User: The target is a universal stress family protein from Collimonas.

Target sequence: MLKRILVAIDGSELGNNALRHGCALAKEQGCEIRALYINVDPFLAFPLLGVVYFQREQMLQAAAEQAAGVRAVALKVFDAFELRGDVQILDLQEKGKRVADLIREVSSRWNASVVVMGSHGLQGMQRLMLGSVAEHFLRIADCPVLIMKS

Starting nanobody, numbered sequentially along the chain: EVQLQASGGGFVQPGGSLRLSCAASGYTFSGNNVGWFRQAPGKEREFVSAIITLNRDFTYYADSVKGRFTISRDNSKNTVYLQMNSLRAEDTATYYCAPLDPDGDNTIESLAKYWGQGTQVTVSS

In silico complex, binder last:
Amino acid sequence: MLKRILVAIDGSELGNNALRHGCALAKEQGCEIRALYINVDPFLAFPLLGVVYFQREQMLQAAAEQAAGVRAVALKVFDAFELRGDVQILDLQEKGKRVADLIREVSSRWNASVVVMGSHGLQGMQRLMLGSVAEHFLRIADCPVLIMKS
Amino acid sequence: EVQLQASGGGFVQPGGSLRLSCAASGYTFSGNNVGWFRQAPGKEREFVSAIITLNRDFTYYADSVKGRFTISRDNSKNTVYLQMNSLRAEDTATYYCAPLDPDGDNTIESLAKYWGQGTQVTVSS
Repeated sequence: MLKRILVAIDGSELGNNALRHGCALAKEQGCEIRALYINVDPFLAFPLLGVVYFQREQMLQAAAEQAAGVRAVALKVFDAFELRGDVQILDLQEKGKRVADLIREVSSRWNASVVVMGSHGLQGMQRLMLGSVAEHFLRIADCPVLIMKS
Repeated sequence: EVQLQASGGGFVQPGGSLRLSCAASGYTFSGNNVGWFRQAPGKEREFVSAIITLNRDFTYYADSVKGRFTISRDNSKNTVYLQMNSLRAEDTATYYCAPLDPDGDNTIESLAKYWGQGTQVTVSS
């Protein structure tokens, strides 16, 4: 029986569709729903590209604004389904951890019945391609995973 | 699979200009990150330039090329460009482009799977 649905979102259209499907499932089953966005430190993600300090403040601000936008969209989706869903934003700042690791940590601590996510976050990926987050999470997940392809 | 093809290289004299193109199939550059890299004979591959997209685009350049090279993106053609001006002999190298994944490993070794043949730039008098 589904009790808690965790939806991993990333601001992409596919991620937003995954949230809508998660909401539809939560509404039908009468279960709790949480949207999870992992905010990756841009300097952790691109250490070998020579990213320079003088743009650090602007880039960190842009990442925070993106996270706020993702939160706003998720809240609008919850409102459209008349749900009291939770939106959780976690900062990934720890070297050696990946986005999928944090999703697994949240799903375990919250005892998620299922994790819903898009198959990829990049536009233009076709059909059977999995993005790096979905591919990694499927290897480490300890609960059912629903992959949304569209 | 994602395939990125760098093109537009050639032979130029010092002080000259070239524009490199990075084209993709199965990958859309809009809203995504791309890096340019190069490898000179007898040297390791090194970072040249990147365009990183969050809520807007940020551009980055290695110190050796800053002020001379400009990275840009044309979403209507699904192409990323590297405009190289004031070329010097030390810019002689094979140039490569690769996607950059904020959720992935972006080391030179990990990006190797995206390298195509690259495009040769030779700067000599």

Advisor: All structures and binding outcomes here are computer predictions rather than measurements.

User: In the model, does N106W tighten or loosen the complex?

Advisor: Neither; the modelled complex is about as tight. In the nanobody's CDR3, Asn106 hydrogen-bonds to the backbone of target Ala45 and touches Phe46. Tryptophan trades that bond for packing against Ala45, Phe46 and Leu49. Binder Tyr60 gains contacts while Leu100 and Pro102 lose Phe46, so gains and losses may cancel. The starting design remains the reference.

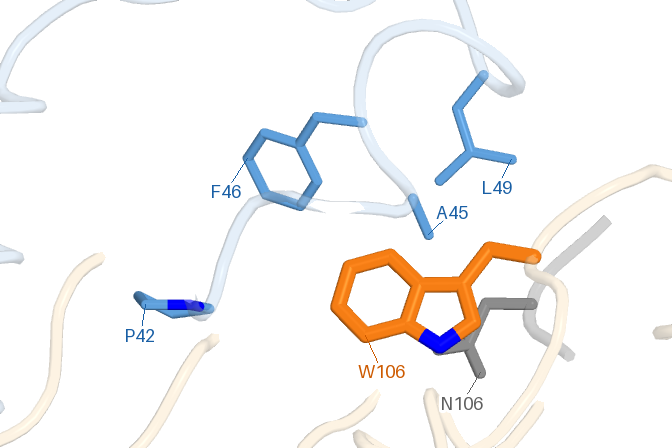
N106W beside target Ala45, Phe46 and Leu49, with the old side chain gray, the new one orange and target residues blue. Here and below, any dashes link polar atoms that lie close in one sampled model; the discussion ignores those that don't recur across predictions.

User: How is binding affected by L54V?

Advisor: Very negatively, in the prediction. Leu54 in CDR2 rests against Met59 and Ala62 on a target helix. With valine, the model finds no reliable way to dock the nanobody, perhaps because the shorter side chain underfills this hydrophobic spot.

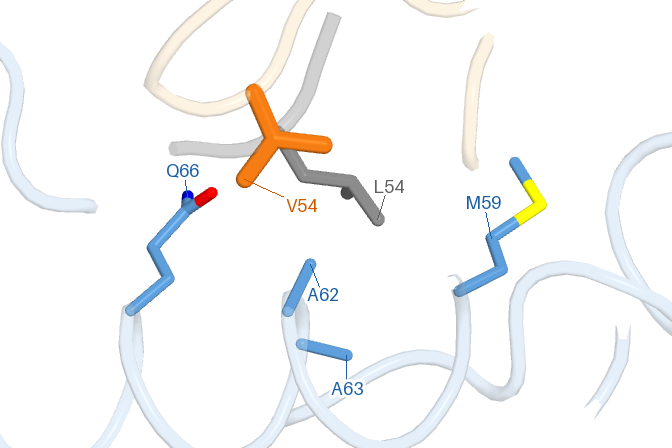
L54V laid onto the reference pose, near target Met59 and Ala62.

User: Would T28N with L54A be worth keeping?

Advisor: No, predicted binding falls sharply, and no convincing complex forms. Thr28 in CDR1 only grazes target Gly124, whereas alanine removes most of the side chain that meets target Met59 and Ala62. That makes L54A the likelier cause, though this mutant cannot separate the two.

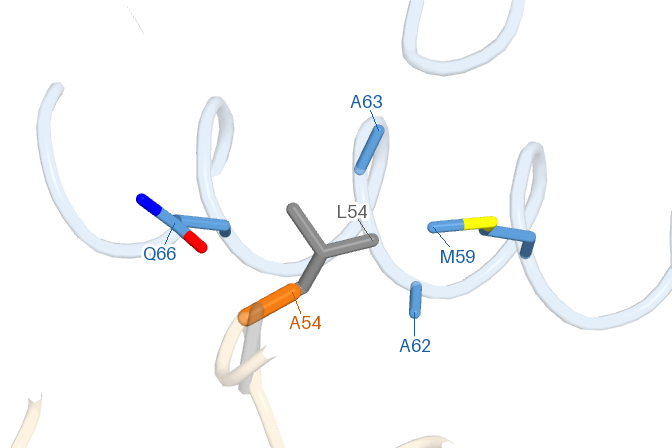
L54A laid onto the reference pose, near target Met59 and Ala62.

User: Does A50M tighten or loosen the modelled complex?

Advisor: It tightens it. Ala50 in CDR2 has no consistent contact with the target, but methionine reaches target Leu48 and Leu49. A long, flexible, nonpolar side chain plausibly fills space beside those leucines. This mutant becomes the reference.

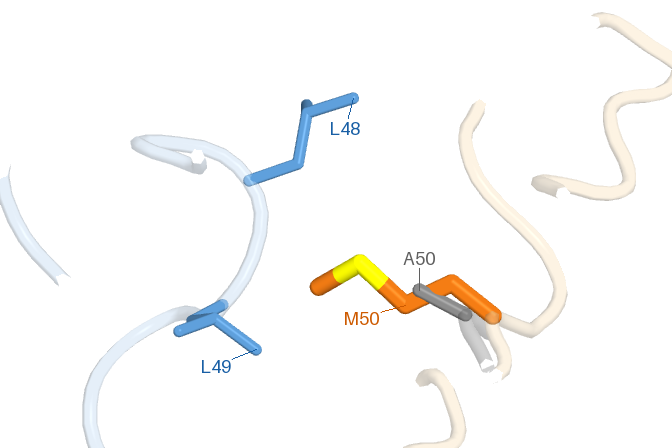
A50M beside target Leu48 and Leu49.

User: What does T28S do to binding?

Advisor: Little, according to the model. Thr28 brushes target Gln123, Gly124 and Met125, and serine still brushes the last two. At the rim of the interface, the missing methyl group seems unimportant. The reference stays.

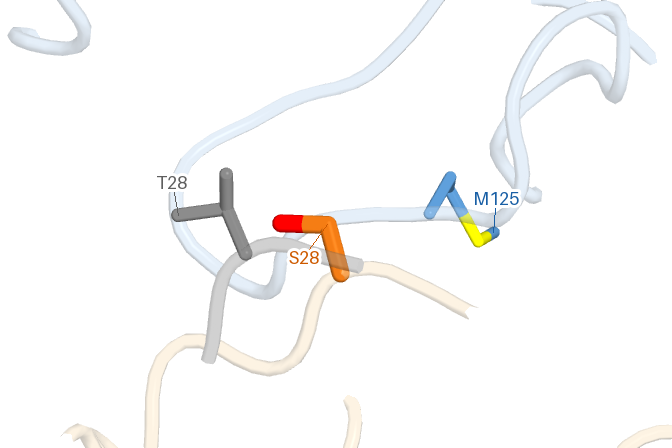
T28S beside target Met125.

User: Would D103M be worth adopting?

Advisor: No, predicted binding declines. Asp103 in CDR3 forms a salt bridge with target Arg98, and hydrogen-bonds to that residue and to the backbone of Val99. Methionine keeps the packing on target Val99 and Val133 and adds Val40, but that apparently cannot repay the lost polar bonds.

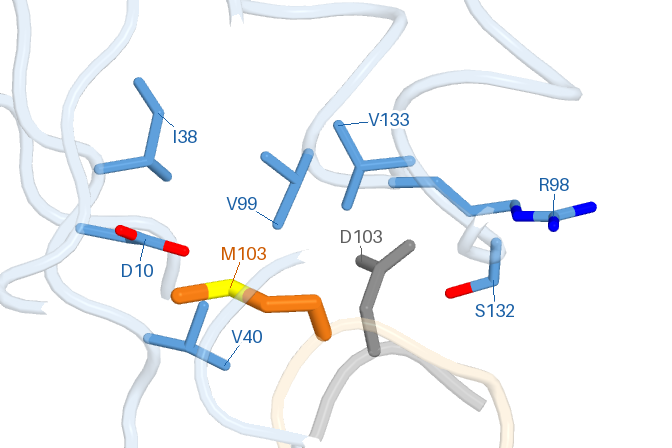
D103M among target Val40, Arg98, Val99 and Val133.

User: Is the complex tighter or looser with N32F?

Advisor: Neither, as modelled. Asn32 in CDR1 skims target Gln123, and phenylalanine lies more fully against it. A polar glutamine probably offers a ring little reward, and contacts elsewhere are both gained and lost. The substitution is left out.

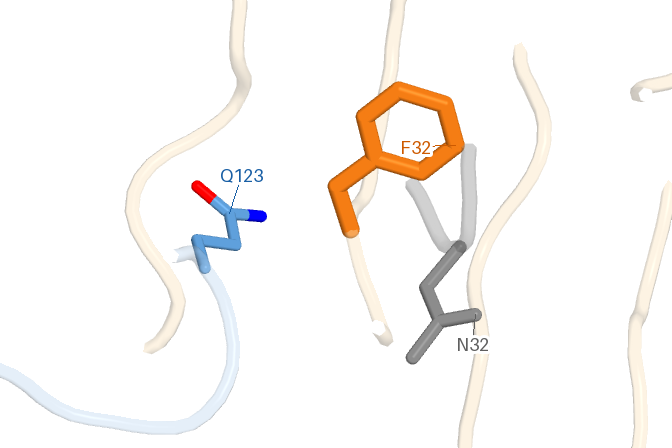
N32F beside target Gln123.

User: How is binding affected by N106W now that the nanobody has Met50?

Advisor: Positively, the model predicts. The hydrogen bond from Asn106 to the backbone of target Ala45 gives way to tryptophan packing across Ala45, Phe46, Leu48 and Leu49. The pose shifts: binder Phe37 and Phe47 meet target Leu49, while Phe37 and Met50 leave Leu48. Since N106W made no difference with Ala50, its benefit seems to depend on Met50. This mutant is the new reference.

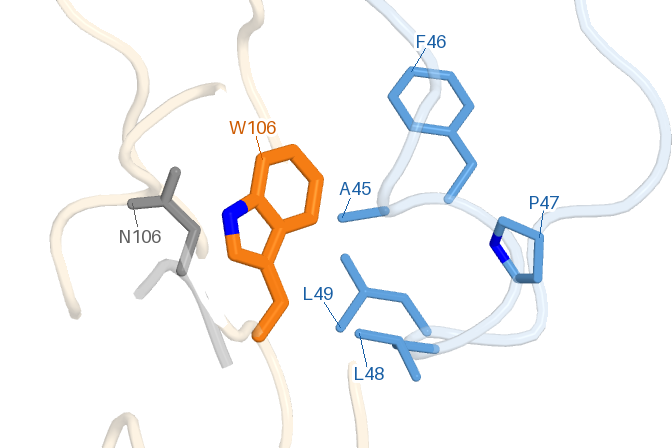
N106W against target Ala45, Phe46, Leu48 and Leu49.

User: Would S30I with L54Q be worth keeping?

Advisor: No, computed binding is far weaker, without a dependable pose. Ser30 in CDR1 has no lasting target contact, while Leu54 now sits against target Pro42, Met59 and Ala62. A polar amide probably suits that nonpolar patch poorly, although S30I may contribute.

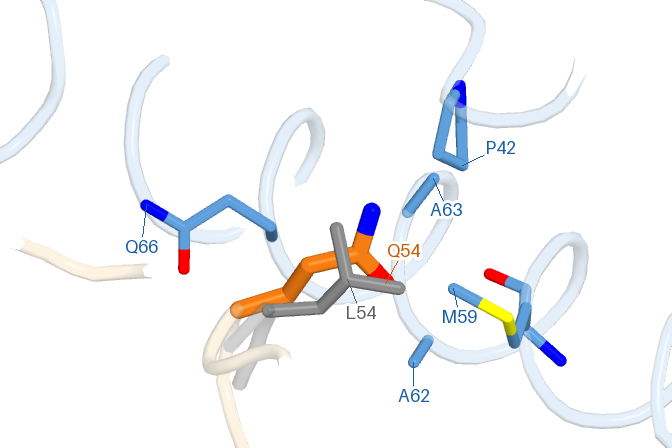
L54Q near target Pro42, Met59 and Ala62.

User: Do L54F and N55L together tighten or loosen the complex?

Advisor: They loosen it greatly in the model, which cannot place the nanobody with confidence. Phenylalanine may be too bulky for the space Leu54 occupies. Next door, leucine cannot reproduce the side-chain hydrogen bond from Asn55 to target Glu65. Either change could be responsible.

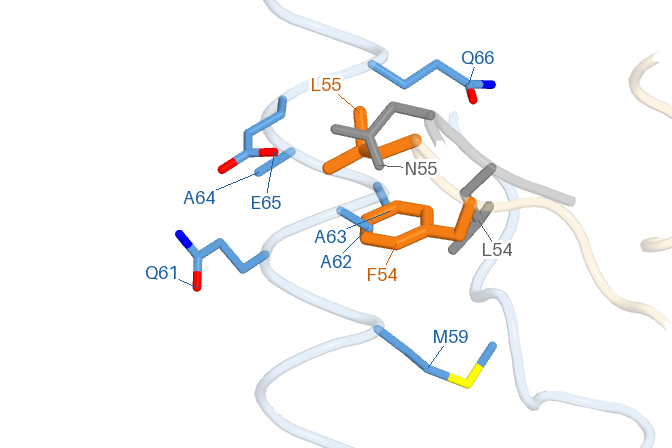
L54F and N55L laid onto the reference pose, near target Met59, Ala62, Glu65 and Gln66.

User: How does T107Q affect binding?

Advisor: It hardly does, in the prediction. Thr107 in CDR3 leans on target Leu48, which glutamine only grazes, while binder Tyr60 gains a hydrogen bond to the backbone of target Phe54. These small changes may offset each other, and the reference stands.

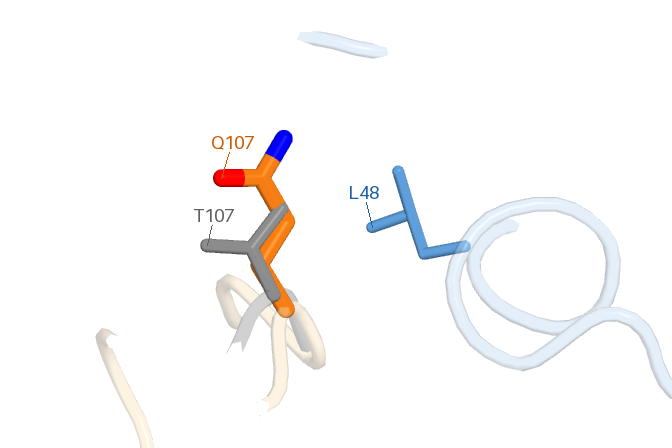
T107Q beside target Leu48.

User: Is D103W worth adopting?

Advisor: No, binding is expected to decline. Tryptophan contacts target Asp10, Val99 and Val133, but gives up aspartate's salt bridge to Arg98 and its hydrogen bonds. Binder Pro102 also loses target Val40, and Trp106 loses Leu48. As with methionine, hydrophobic bulk seems a poor exchange for charge.

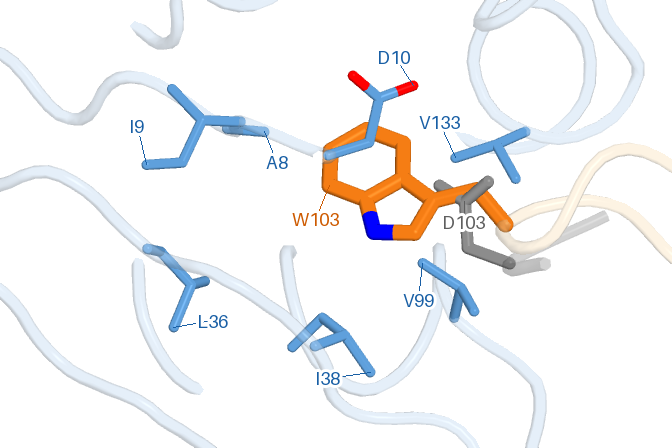
D103W near target Asp10, Val99 and Val133, with the old binder laid onto the new pose.

User: Does D103S tighten or loosen the complex?

Advisor: It loosens the predicted complex. Serine retains only contact with target Val99, losing the salt bridge and hydrogen bonds. Small polar and large nonpolar replacements both fall short, which points to aspartate's pairing with target Arg98 as the likely missing ingredient.

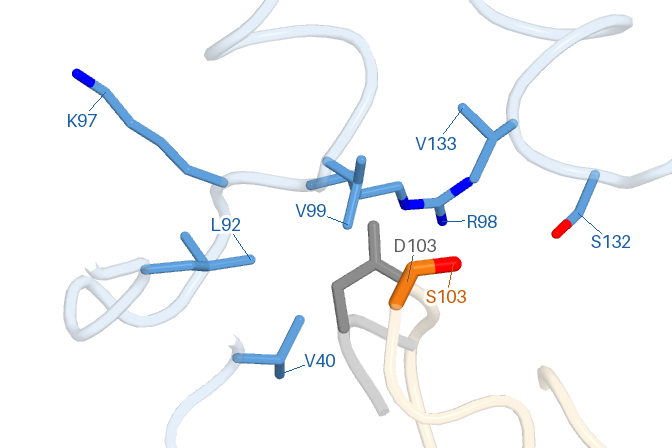
D103S near target Arg98 and Val99.

User: How is binding affected by T28S with L54I?

Advisor: Positively, by the computation. Ser28 drops threonine's faint contact with target Gln123. Ile54 keeps leucine's contacts with target Pro42, Met59 and Ala62 and adds Ala63. Binder Phe58 gains target Gln55, though Asn55 loses a backbone hydrogen bond to Gln66. T28S alone changed little earlier, so the gain probably comes from isoleucine, which offers leucine's size in a different shape. Both substitutions enter the reference.

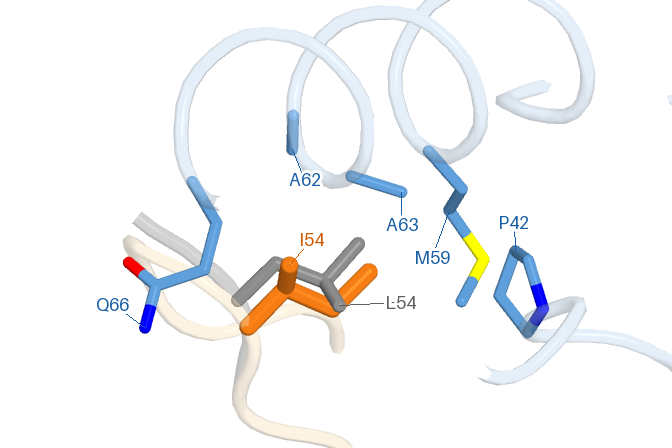
L54I against target Pro42, Met59, Ala62 and Ala63.

User: Would W106T be worth keeping?

Advisor: No, modelled binding drops. Trp106 covers target Ala45 and Phe46, while threonine reaches only Phe46. Binder Pro102 and Asp103 also lose packing on target Val40 and Arg98 respectively, so the large ring may help seat the whole CDR3 loop.

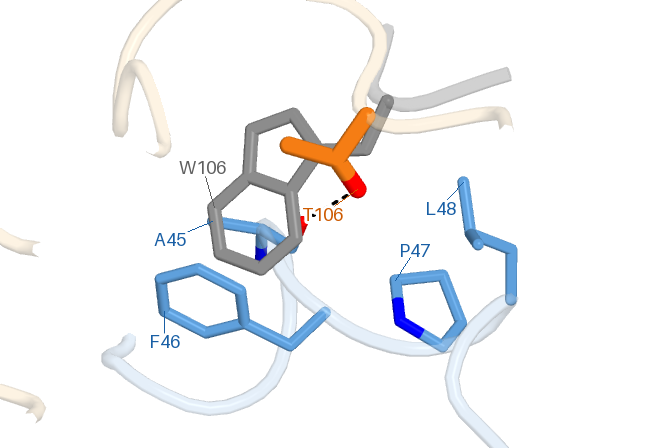
W106T beside target Ala45 and Phe46.

User: Is the complex tighter or looser with F58I?

Advisor: Much looser, in the model, with no trustworthy binding arrangement. Phe58 in CDR2 spreads over target Gln55, Gln58, Met59 and Ala62. Isoleucine is also hydrophobic, but presumably cannot cover that stretch as a flat ring does.

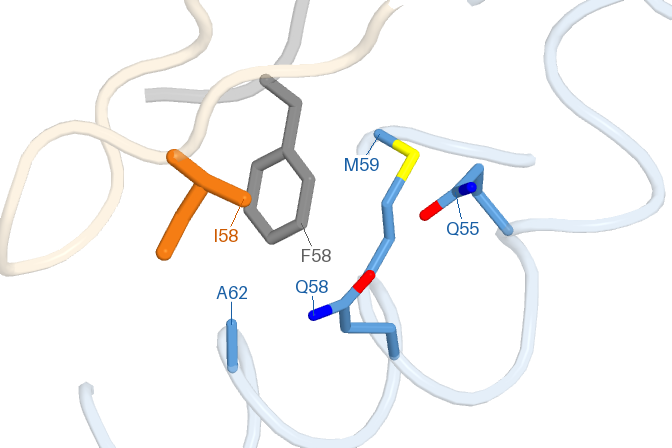
F58I near target Gln55, Gln58, Met59 and Ala62.

User: What do N55K and D101E together do to binding?

Advisor: Predicted binding barely changes. Lys55 still touches target Ala62 and lies along Glu65 and Gln66, but loses asparagine's hydrogen bond to Glu65. In CDR3, Glu101 keeps aspartate's hydrogen bond to target Ser132 and adds a salt bridge with Arg98. The effects may cancel or may both be small. Neither substitution is carried forward.

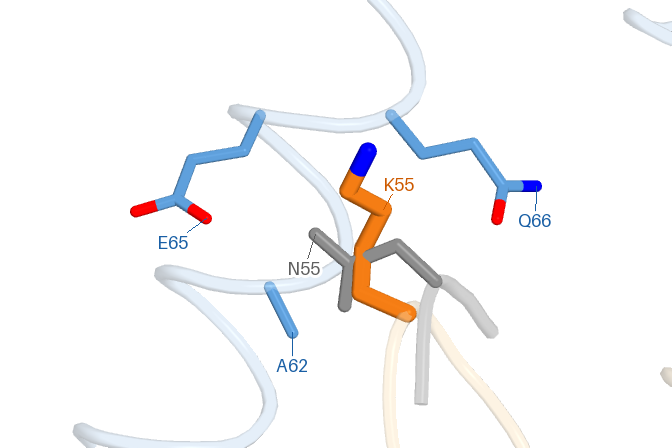
N55K beside target Ala62, Glu65 and Gln66.

User: Which design comes out best overall?

Advisor: The one carrying T28S, A50M, L54I and N106W. It is predicted to bind far better than the starting nanobody, with moderate confidence in the modelled interface.

Final sequence: EVQLQASGGGFVQPGGSLRLSCAASGYSFSGNNVGWFRQAPGKEREFVSMIITINRDFTYYADSVKGRFTISRDNSKNTVYLQMNSLRAEDTATYYCAPLDPDGDWTIESLAKYWGQGTQVTVSS

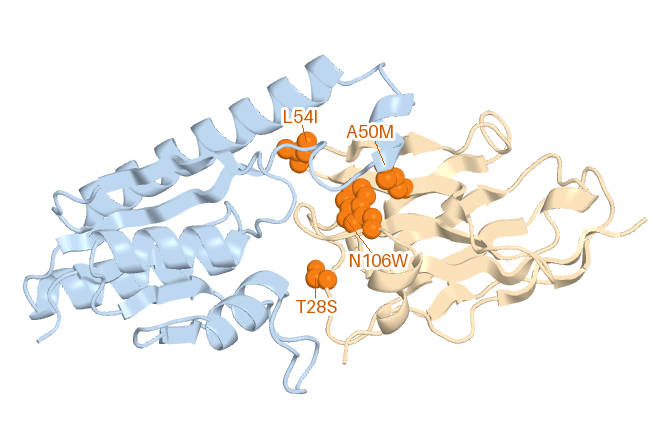
The whole final complex, with the target pale blue, the binder pale orange and side chains that differ from the start as orange spheres.

User: What does this target want from a binder?

Advisor: The predictions favor well-fitted hydrophobic side chains on two patches, alongside a charged anchor. At the target helix bearing Met59 and Ala62, they favor the ring of binder Phe58 and a mid-sized aliphatic residue at position 54, with isoleucine apparently ahead of leucine. Around target Ala45 and Phe46, they favor binder Met50 and Trp106 together; both touch Phe46 in the final model.

The anchor is binder Asp103, paired with target Arg98 and hydrogen-bonded to the backbone of Val99. Binder Asn55 and Asp101 add hydrogen bonds to target Glu65 and Ser132, though they tolerate a joint change to lysine and glutamate. Binder positions 28, 32 and 107 matter little in the substitutions tried.

The predictions argue against removing the charge at 103, swapping the ring at 58 for isoleucine, or shrinking Trp106 to threonine. At 54, valine fares badly alone, and alanine, glutamine and phenylalanine are suspect, although each appears only alongside another substitution.